# Tuning a minibinder against a ribonuclease P protein

The target is the ribonuclease P protein component from Chitinophagaceae: MKRFGLPATEKLKSRKAIDALFRGGQRFSVFPVLVWHRWTAGAAEPGLQAGFTCSKKHFKRAHDRNRVKRLLREAYRLQKPELLEAVHGRELHGELFFVFVDKTLPTFAVIHAAVGKSLRHLQKKSHEVAH

The starting design is an 81-residue, four-helix minibinder: DLIEEIIFLMKFIEEHADEEYAEIAEKFIKKIEKKLEEVLESKEGPEKSLQKLIQLLGSMIFVIIFGDIEKAKKLLDLLDN

A model of the two together, with the target as the first chain:
């Protein structure tokens, strides 16, 4: 099993699911990243699904937007294993969406730090879920 | 604090709505502000009403990020009720 892979089953792609997440999920900020999240306890298929985006208003070129999305995705992929193990052990399913909110292209170091802190916060939130 | 969350989400919509959505977003925010004032003038349990506003704001954010002008118009109309 690849510990750092990001298979299709871990990607949040359903437009209906993403809409529901933004409507009813919880959110927090670790600048320059804003995170939406929602948990399902007692999940038949525990795990995580994550999505990544940034503002079209802030980045007019598709090239820049794709680079930001790729940086978010890479930072998540490299740091998700601890959270993924925790949600499996608690039989949780988590839906996550990471949004880059700054106006300038970040370095990977900046994104890696923000996503890492976000994942630690998400782990705390997962422990608060009642079964 | 639910009021602070509503203010944050309104600011997010203002900052991230591109030109296609700017007019609808502005109208939506004005209607949310009016509803917020009405909820805060009420003496009784505002929490459910505030949470409903948060849900509408979240739906508008989804629309702005992923694109759905017809849904944006529907969300605007819901606030007239």
């Amino acid at each position: 099993m690849k510990r750092f892979g990001l298979p299709a089953t871990e990607k949040l792609k359903s437009r209906k699911a993403i809409d529901a997440l933004f409507r009813g999920g919880q959110r927090f900020s670790v600048f320059p990243v804003l995170v939406w999240h929602r948990w399902t306890a007692g999940a038949a298929e525990p795990g995580l699904q994550a999505g990544f985006t940034c503002s079209k208003k802030h980045f007019k070129r598709a090239h820049d937007r794709n680079r930001v999305k790729r940086l978010l995705r890479e930072a998540y992929r490299l740091q998700k294993p601890e959270l993924l193990e925790a949600v499996h052990g608690r039989e949780l399913h988590g839906e996550l969406f990471f949004v880059f909110v700054d106006k300038t292209l970040p370095t990977f170091a900046v994104i890696h730090a923000a996503v890492g802190k976000s994942l630690r916060h998400l782990q705390k939130k997962s422990h608060e879920v009642a079964h | 604090d639910l009021i602070e969350e509503i203010i944050f989400l309104m600011k997010f919509i203002e900052e991230h709505a591109d030109e296609e959505y700017a007019e609808i977003a502005e109208k939506f925010i004005k209607k949310i502000e009016k509803k917020l004032e009405e909820v805060l003038e009420s003496k009784e349990g505002p929490e459910k009403s505030l949470q409903k506003l948060i849900q509408l704001l979240g739906s508008m954010i989804f629309v702005i990020i992923f694109g759905d002008i017809e849904k944006a118009k529907k969300l605007l109309d819901l606030l007239d009720n």

The target's site has a hydrophobic center, formed by Ile18 and Phe22 on a helix and Leu34, Trp36, Phe97 and Val99 on strands. Its charged residues include Arg15, Asp19, Arg23, Arg27 and a lysine-rich loop. The binder meets this surface mainly with helices 1 and 3.

All structures and binding changes here are computational predictions, not experimental observations. Each variant carries replacements in the binder and is compared with the parent sequence, the best design up to that point.

## 1. A17Q/D18W/G67Y

Problem: Binder loop residues Ala17 and Asp18 graze target Lys57, with Asp18 also brushing target Lys56. Binder Gly67 makes a backbone hydrogen bond to target Arg15. Does A17Q/D18W/G67Y improve predicted binding?

Solution: No, it is a large regression, and no reliable pose emerges. The loops may not accommodate the added bulk, though no single replacement can be blamed.

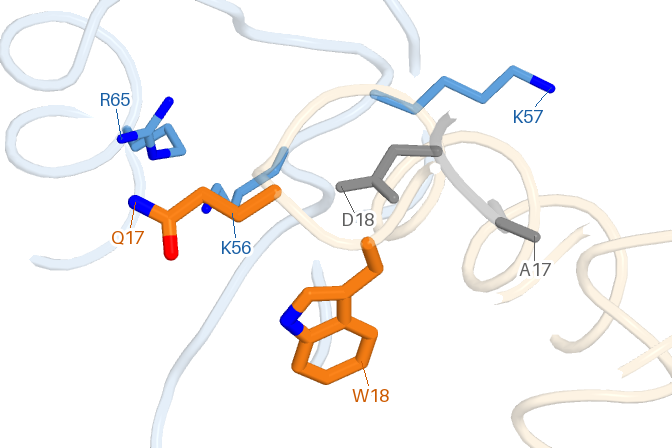
D18W and A17Q overlaid on the parent's pose near target Lys56, Lys57 and Arg65, with old side chains gray, new ones orange and target residues blue. Throughout, dashed lines are the polar contacts of just the one model drawn; the text counts only contacts that most of the models share.

## 2. I7Y

Problem: Ile7, in binder helix 1, has no lasting contact with the target. Is I7Y expected to keep, gain or lose binding?

Solution: It is likely to gain binding, and the variant becomes the parent sequence. Tyr7 also stays off the target. Elsewhere, binder Asp18 settles against target Lys57, while binder Phe66 loses its backbone hydrogen bond to target Arg15. These contacts do not clearly explain the gain.

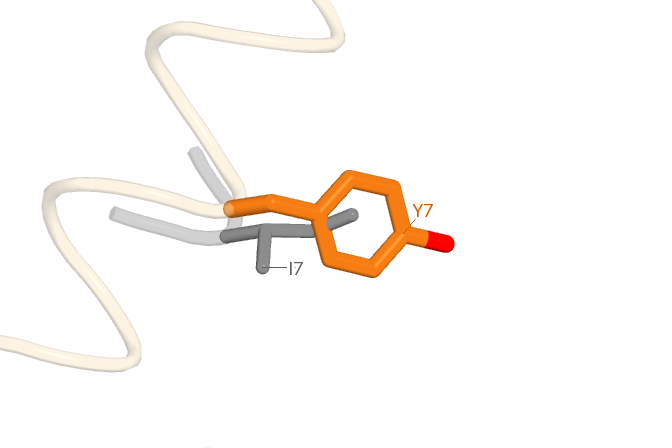
I7Y, with no target residue close enough to draw.

## 3. I6V/Q55A/D68E

Problem: Binder Ile6 makes no steady target contact, Gln55 in helix 3 rests against target Arg23, and binder loop residue Asp68 skims target Arg15. With I6V/Q55A/D68E, is the binder predicted to become less sticky?

Solution: Yes, less sticky. Ala55 and Glu68 keep those contacts, but binder Gly67 loses its hydrogen bond to target Arg15, and binder Phe66 shifts from target Phe22 toward Arg15. A disturbance at the end of helix 3 may contribute.

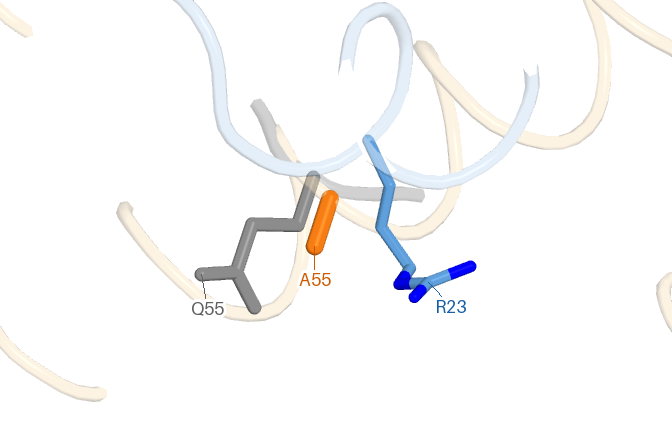
Q55A beside target Arg23.

## 4. K48E

Problem: Lys48 sits in binder helix 3 without a regular partner on the target. Does K48E make a better binder in the model?

Solution: No, it is essentially no different, so Lys48 stays. Glu48 finds no partner either, suggesting that a negative charge here is too remote to benefit from the basic site.

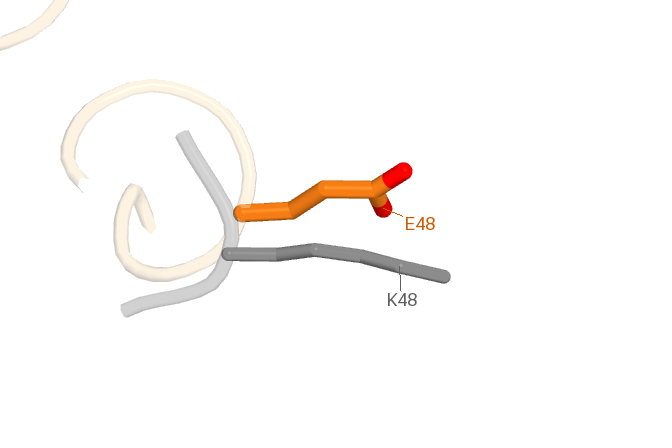
K48E, with no target residue within drawing range.

## 5. Q55A

Problem: Binder Gln55 lies against Arg23 on the target's helix. Does Q55A alone represent an improvement in computed binding?

Solution: No, it is a regression. Ala55 still meets target Arg23, and no contact disappears. The shorter side chain may cover less of the arginine, but the contacts leave the reason open.

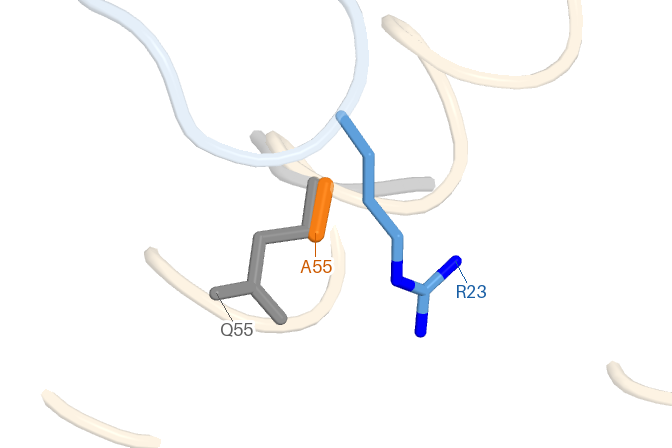
Q55A and its target neighbor Arg23.

## 6. E5D/E19D/Q55A

Problem: Binder Glu5 in helix 1 and Glu19 in helix 2 form salt bridges with target Arg27 and Lys60, respectively, while binder Gln55 touches target Arg23. Should we expect E5D/E19D/Q55A to keep, gain or lose binding?

Solution: It is likely to lose binding. On the binder, Asp5 keeps its bridge, Asp19 loses contact, and Ala55 only grazes target Arg23. Binder Ser59 now meets that arginine, but binder Ile65 and Phe66 part from target Val99 and Phe22. Since Q55A alone already hurts, the cost of the broken bridge is unclear.

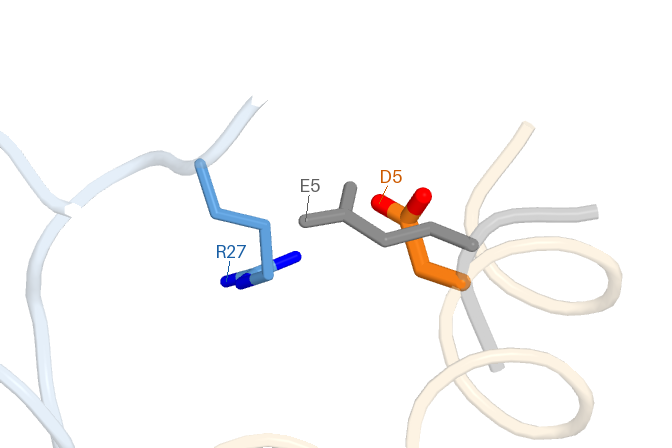
E5D beside target Arg27.

## 7. E14I/Q55D/I61W

Problem: Binder Glu14 brushes target Lys57, binder Gln55 meets target Arg23, and Ile61 in binder helix 3 nestles against target Phe22 and Trp36. Does E14I/Q55D/I61W make the modelled binder less sticky?

Solution: Yes, far less sticky. All three positions keep their partners, and Trp61 also reaches target Val99. However, binder Ile65 loses target Phe22 and Val99, and binder Phe62 loses target Arg15. The large indole plausibly crowds its neighbors out of the hydrophobic center.

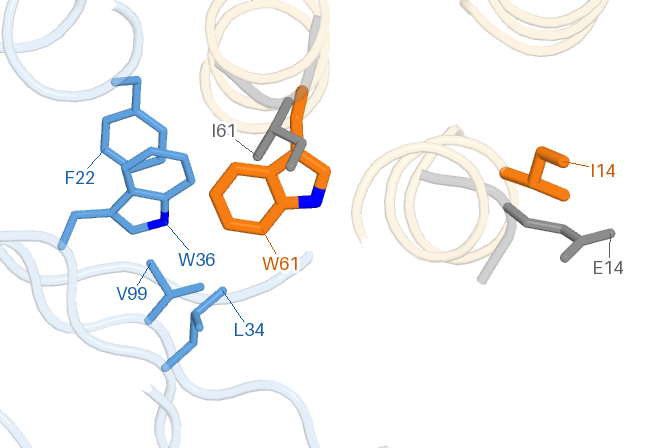
I61W and E14I, with target Phe22, Leu34, Trp36 and Val99.

## 8. D68E

Problem: Asp68, in the loop after binder helix 3, makes only glancing contact with target Arg15. Is D68E predicted to make a better binder?

Solution: No, a worse one. Glu68 gains a salt bridge to target Arg15, but binder Gly67 loses its backbone hydrogen bond to the same residue. The longer acid may draw the arginine away from a more useful interaction.

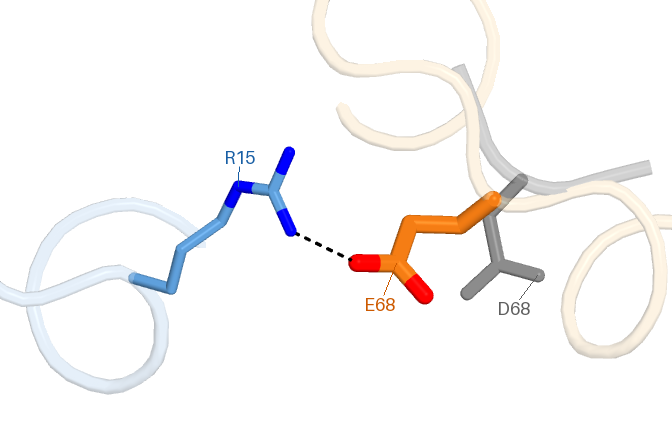
D68E next to target Arg15.

## 9. E15Y/F62L/K71Q

Problem: Binder Glu15 has a backbone hydrogen bond to target Lys57, and binder Lys71 pairs with target Asp19. Phe62, in binder helix 3, lies across target Arg15, Ile18, Asp19 and Phe22. Does E15Y/F62L/K71Q improve modelled binding?

Solution: No, it is a severe regression, leaving the binder without a dependable placement. Leucine probably cannot cover the target helix as the aromatic ring does, although the other replacements may share responsibility.

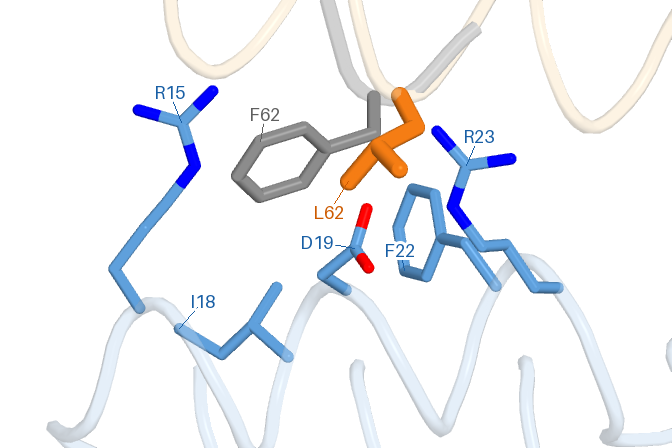
F62L among target Arg15, Ile18, Asp19, Phe22 and Arg23.

## 10. D18R/G58Q/I61L

Problem: Binder Asp18 leans on target Lys57. In binder helix 3, Gly58 skims target Phe22 and Arg23, while binder Ile61 contacts target Phe22 and Trp36. Is D18R/G58Q/I61L expected to keep, gain or lose binding?

Solution: It is likely to lose a great deal. Arg18 brings positive charge close to target Lys56. Leu61 keeps its partners and Gln58 presses on target Phe22, Arg23 and Trp36, yet binder Leu9, Gln55 and Ile65 each lose a contact. Repulsion and crowding are both plausible causes.

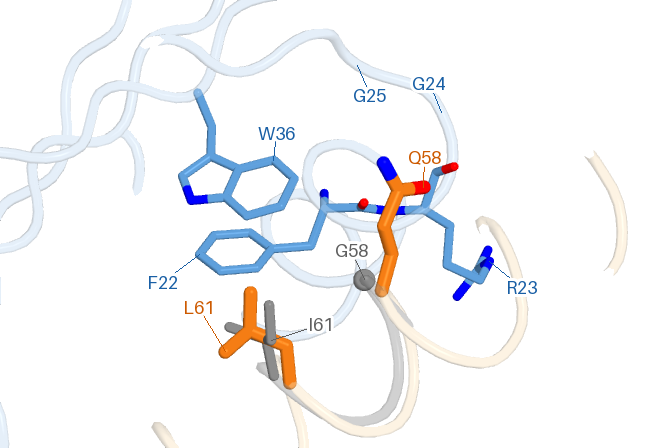
G58Q and I61L, with target Phe22, Arg23, Gly24, Gly25 and Trp36.

## 11. D1S/Q55A/I65L

Problem: Binder Asp1 has no steady target partner, Gln55 touches target Arg23, and Ile65, late in binder helix 3, rests on target Phe22 and Val99. With D1S/Q55A/I65L, does predicted stickiness fall?

Solution: No, the binder is predicted to become stickier, and all three replacements enter the parent sequence. Ser1 stays free and Ala55 keeps its partner. Leu65 adds target Ser55 to its contacts, while binder Phe66 reaches target Thr53 and regains its backbone hydrogen bond to target Arg15. Leucine's different branching may seat the helix better, offsetting Q55A, but I65L is not tested alone.

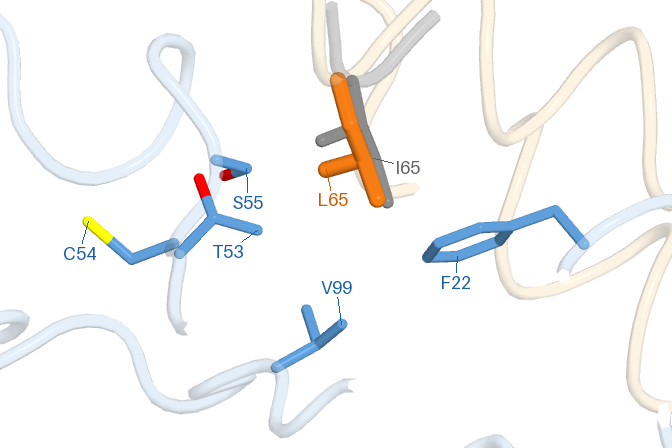
I65L among target Phe22, Thr53, Cys54, Ser55 and Val99.

## 12. D77E

Problem: Asp77, in binder helix 4, makes no persistent target contact. Does D77E yield a better binder by computation?

Solution: No, it is about the same and is not kept. Glu77 preserves the charge and stays off the interface. Binder Leu9 loses contact with target Trp36, apparently at little cost.

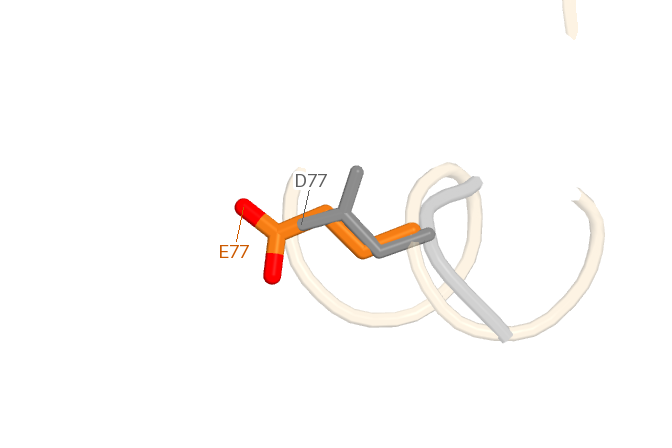
D77E, with no target residue near enough to show.

## 13. E5F/E14P/A55F

Problem: Binder Glu5 bridges to target Arg27, binder Glu14 lightly touches target Lys57, and binder Ala55 sits against target Arg23. Does E5F/E14P/A55F represent a predicted improvement?

Solution: No, it is a large regression with no trustworthy bound structure. Phe5 cannot form a salt bridge, Pro14 may distort helix 1, and Phe55 may be too bulky. Their effects cannot be separated.

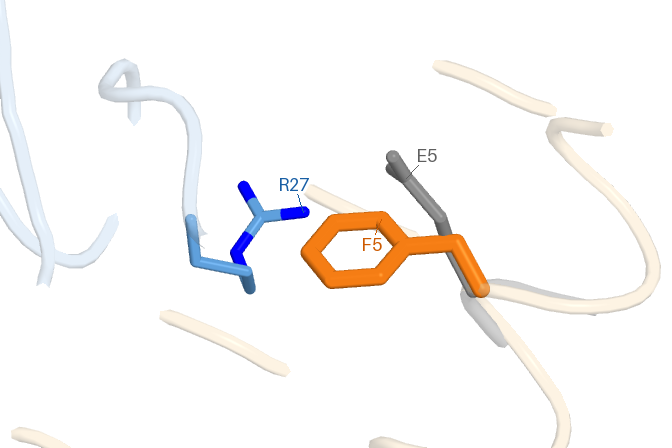
E5F overlaid on the parent's pose beside target Arg27.

## 14. E5D/I6V/K31R

Problem: Binder Glu5 pairs with target Arg27, whereas binder Ile6 in helix 1 and Lys31 in helix 2 lack stable target contacts. Should E5D/I6V/K31R keep, gain or lose predicted binding?

Solution: It is likely to keep it, and the parent sequence stands. Asp5 holds the bridge, while Val6 and Arg31 remain uninvolved. Binder Glu19 loses its bridge to target Lys60, which hints that this pair is dispensable.

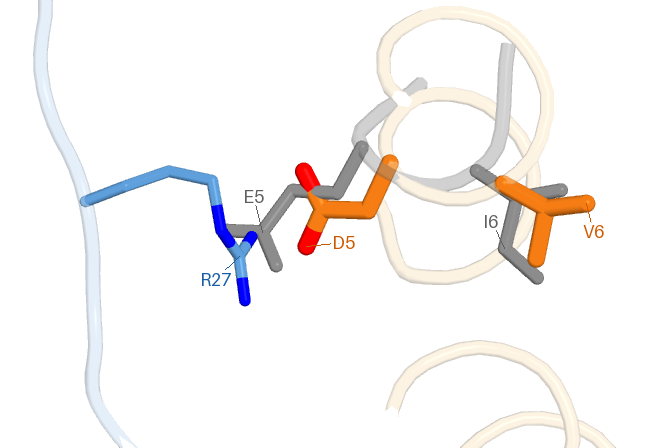
E5D and I6V, with target Arg27.

## 15. F66G

Problem: Phe66, at the end of binder helix 3, fits against target Ile18, Phe22, Thr53 and Phe97, and its backbone hydrogen-bonds to target Arg15. Is the binder expected to become less sticky with F66G?

Solution: Yes, much less sticky. Gly66 merely grazes target Arg15, and binder Gly67 loses its hydrogen bond there. A new salt bridge from binder Asp68 to that arginine does not compensate. Removing the ring probably uncovers a hydrophobic hollow, and glycine may also loosen the helix end.

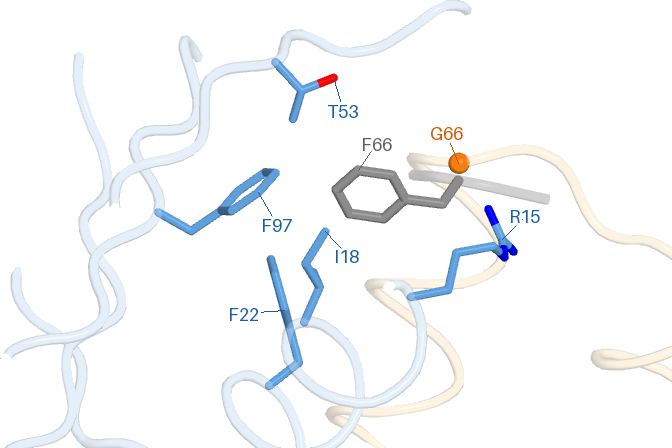
F66G, with target Arg15, Ile18, Phe22, Thr53 and Phe97.

## 16. E5D

Problem: Binder Glu5 forms a salt bridge with Arg27 on a target strand. Does E5D by itself make a better binder in the prediction?

Solution: No, it makes no real difference, so Glu5 stays. Asp5 keeps the bridge, although binder Leu9 slips off target Trp36. Either acid seems long enough to reach the arginine.

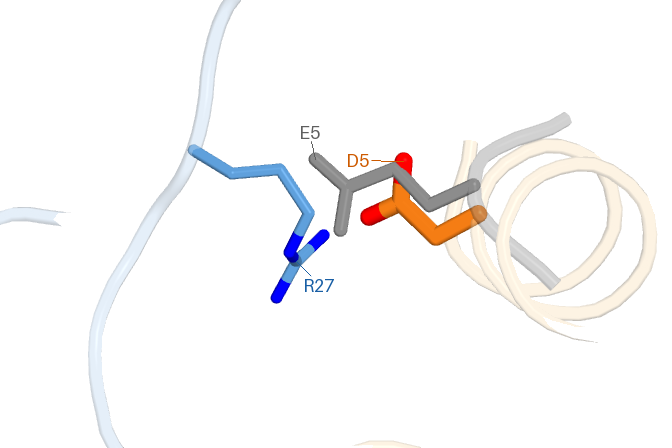
E5D facing target Arg27.

## 17. S49N

Problem: Ser49, in binder helix 3, has no consistent contact with the target. Does S49N improve computed binding?

Solution: No, binding is predicted to be neither better nor worse, and the replacement is dropped. Asn49 is another polar residue with no target partner. Binder Leu9 again loses target Trp36 without evident penalty.

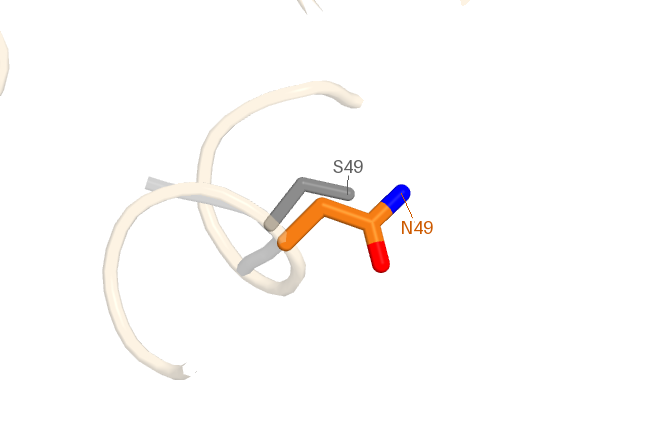
S49N, with no target residue close enough to appear.

## 18. L9Y/A55S/K71Y

Problem: Binder Leu9 contacts target Arg27 and Trp36, and binder Ala55 meets target Arg23. Lys71, in binder helix 4, bridges to target Asp19 but sits near the like charge of target Arg23. Is L9Y/A55S/K71Y expected to keep, gain or lose binding?

Solution: It is likely to keep it, leaving the parent sequence unchanged. Tyr9 hydrogen-bonds to target Trp36, binder Ser55 to the backbone of target Arg23, and binder Tyr71 to target Asp19. The salt bridge is gone, however, and binder Phe66 loses target Phe22, so gains and losses may cancel.

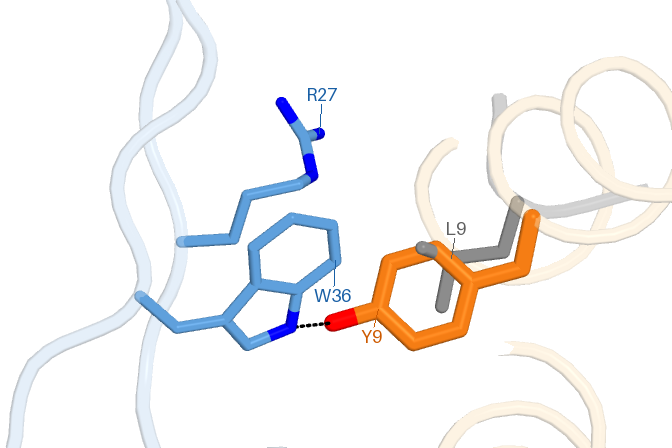
L9Y beside target Arg27 and Trp36.

## What this target wants

The best design is variant 11, which carries D1S/I7Y/Q55A/I65L and is predicted to bind far better than the start, with a confidently modelled interface: SLIEEIYFLMKFIEEHADEEYAEIAEKFIKKIEKKLEEVLESKEGPEKSLQKLIALLGSMIFVILFGDIEKAKKLLDLLDN

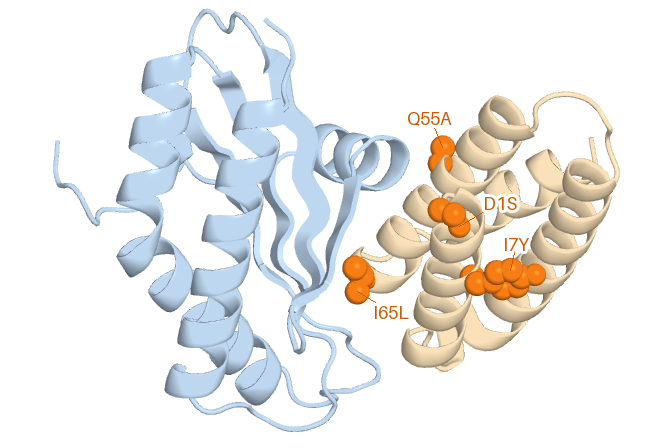
The final complex, with the target pale blue, the binder pale orange and side chains that differ from the start as orange spheres.

The predictions favor a closely fitted hydrophobic face on binder helix 3, with aromatic Phe62 and Phe66 and aliphatic Ile61 and Leu65 gathered around target Phe22. The evidence is most direct for Phe66. In binder helix 1, Phe8, Leu9 and Phe12 extend this surface over the target's strands, and His16 hydrogen-bonds to target Ser55.

Around that center, they favor keeping the backbone hydrogen bond from binder Gly67 to target Arg15, along with either acid at binder position 5 for target Arg27. They also favor binder Tyr7, for reasons the contacts do not reveal.

The clearest changes to avoid in the binder are removing the ring at position 66 and lengthening Asp68 to glutamate. Q55A is unfavorable alone, even though the best design carries it. The combined variants also caution against extra bulk at positions 58, 61 and 67, a smaller side chain at 62, proline in helix 1, and positive charge facing the target's lysine-rich loop.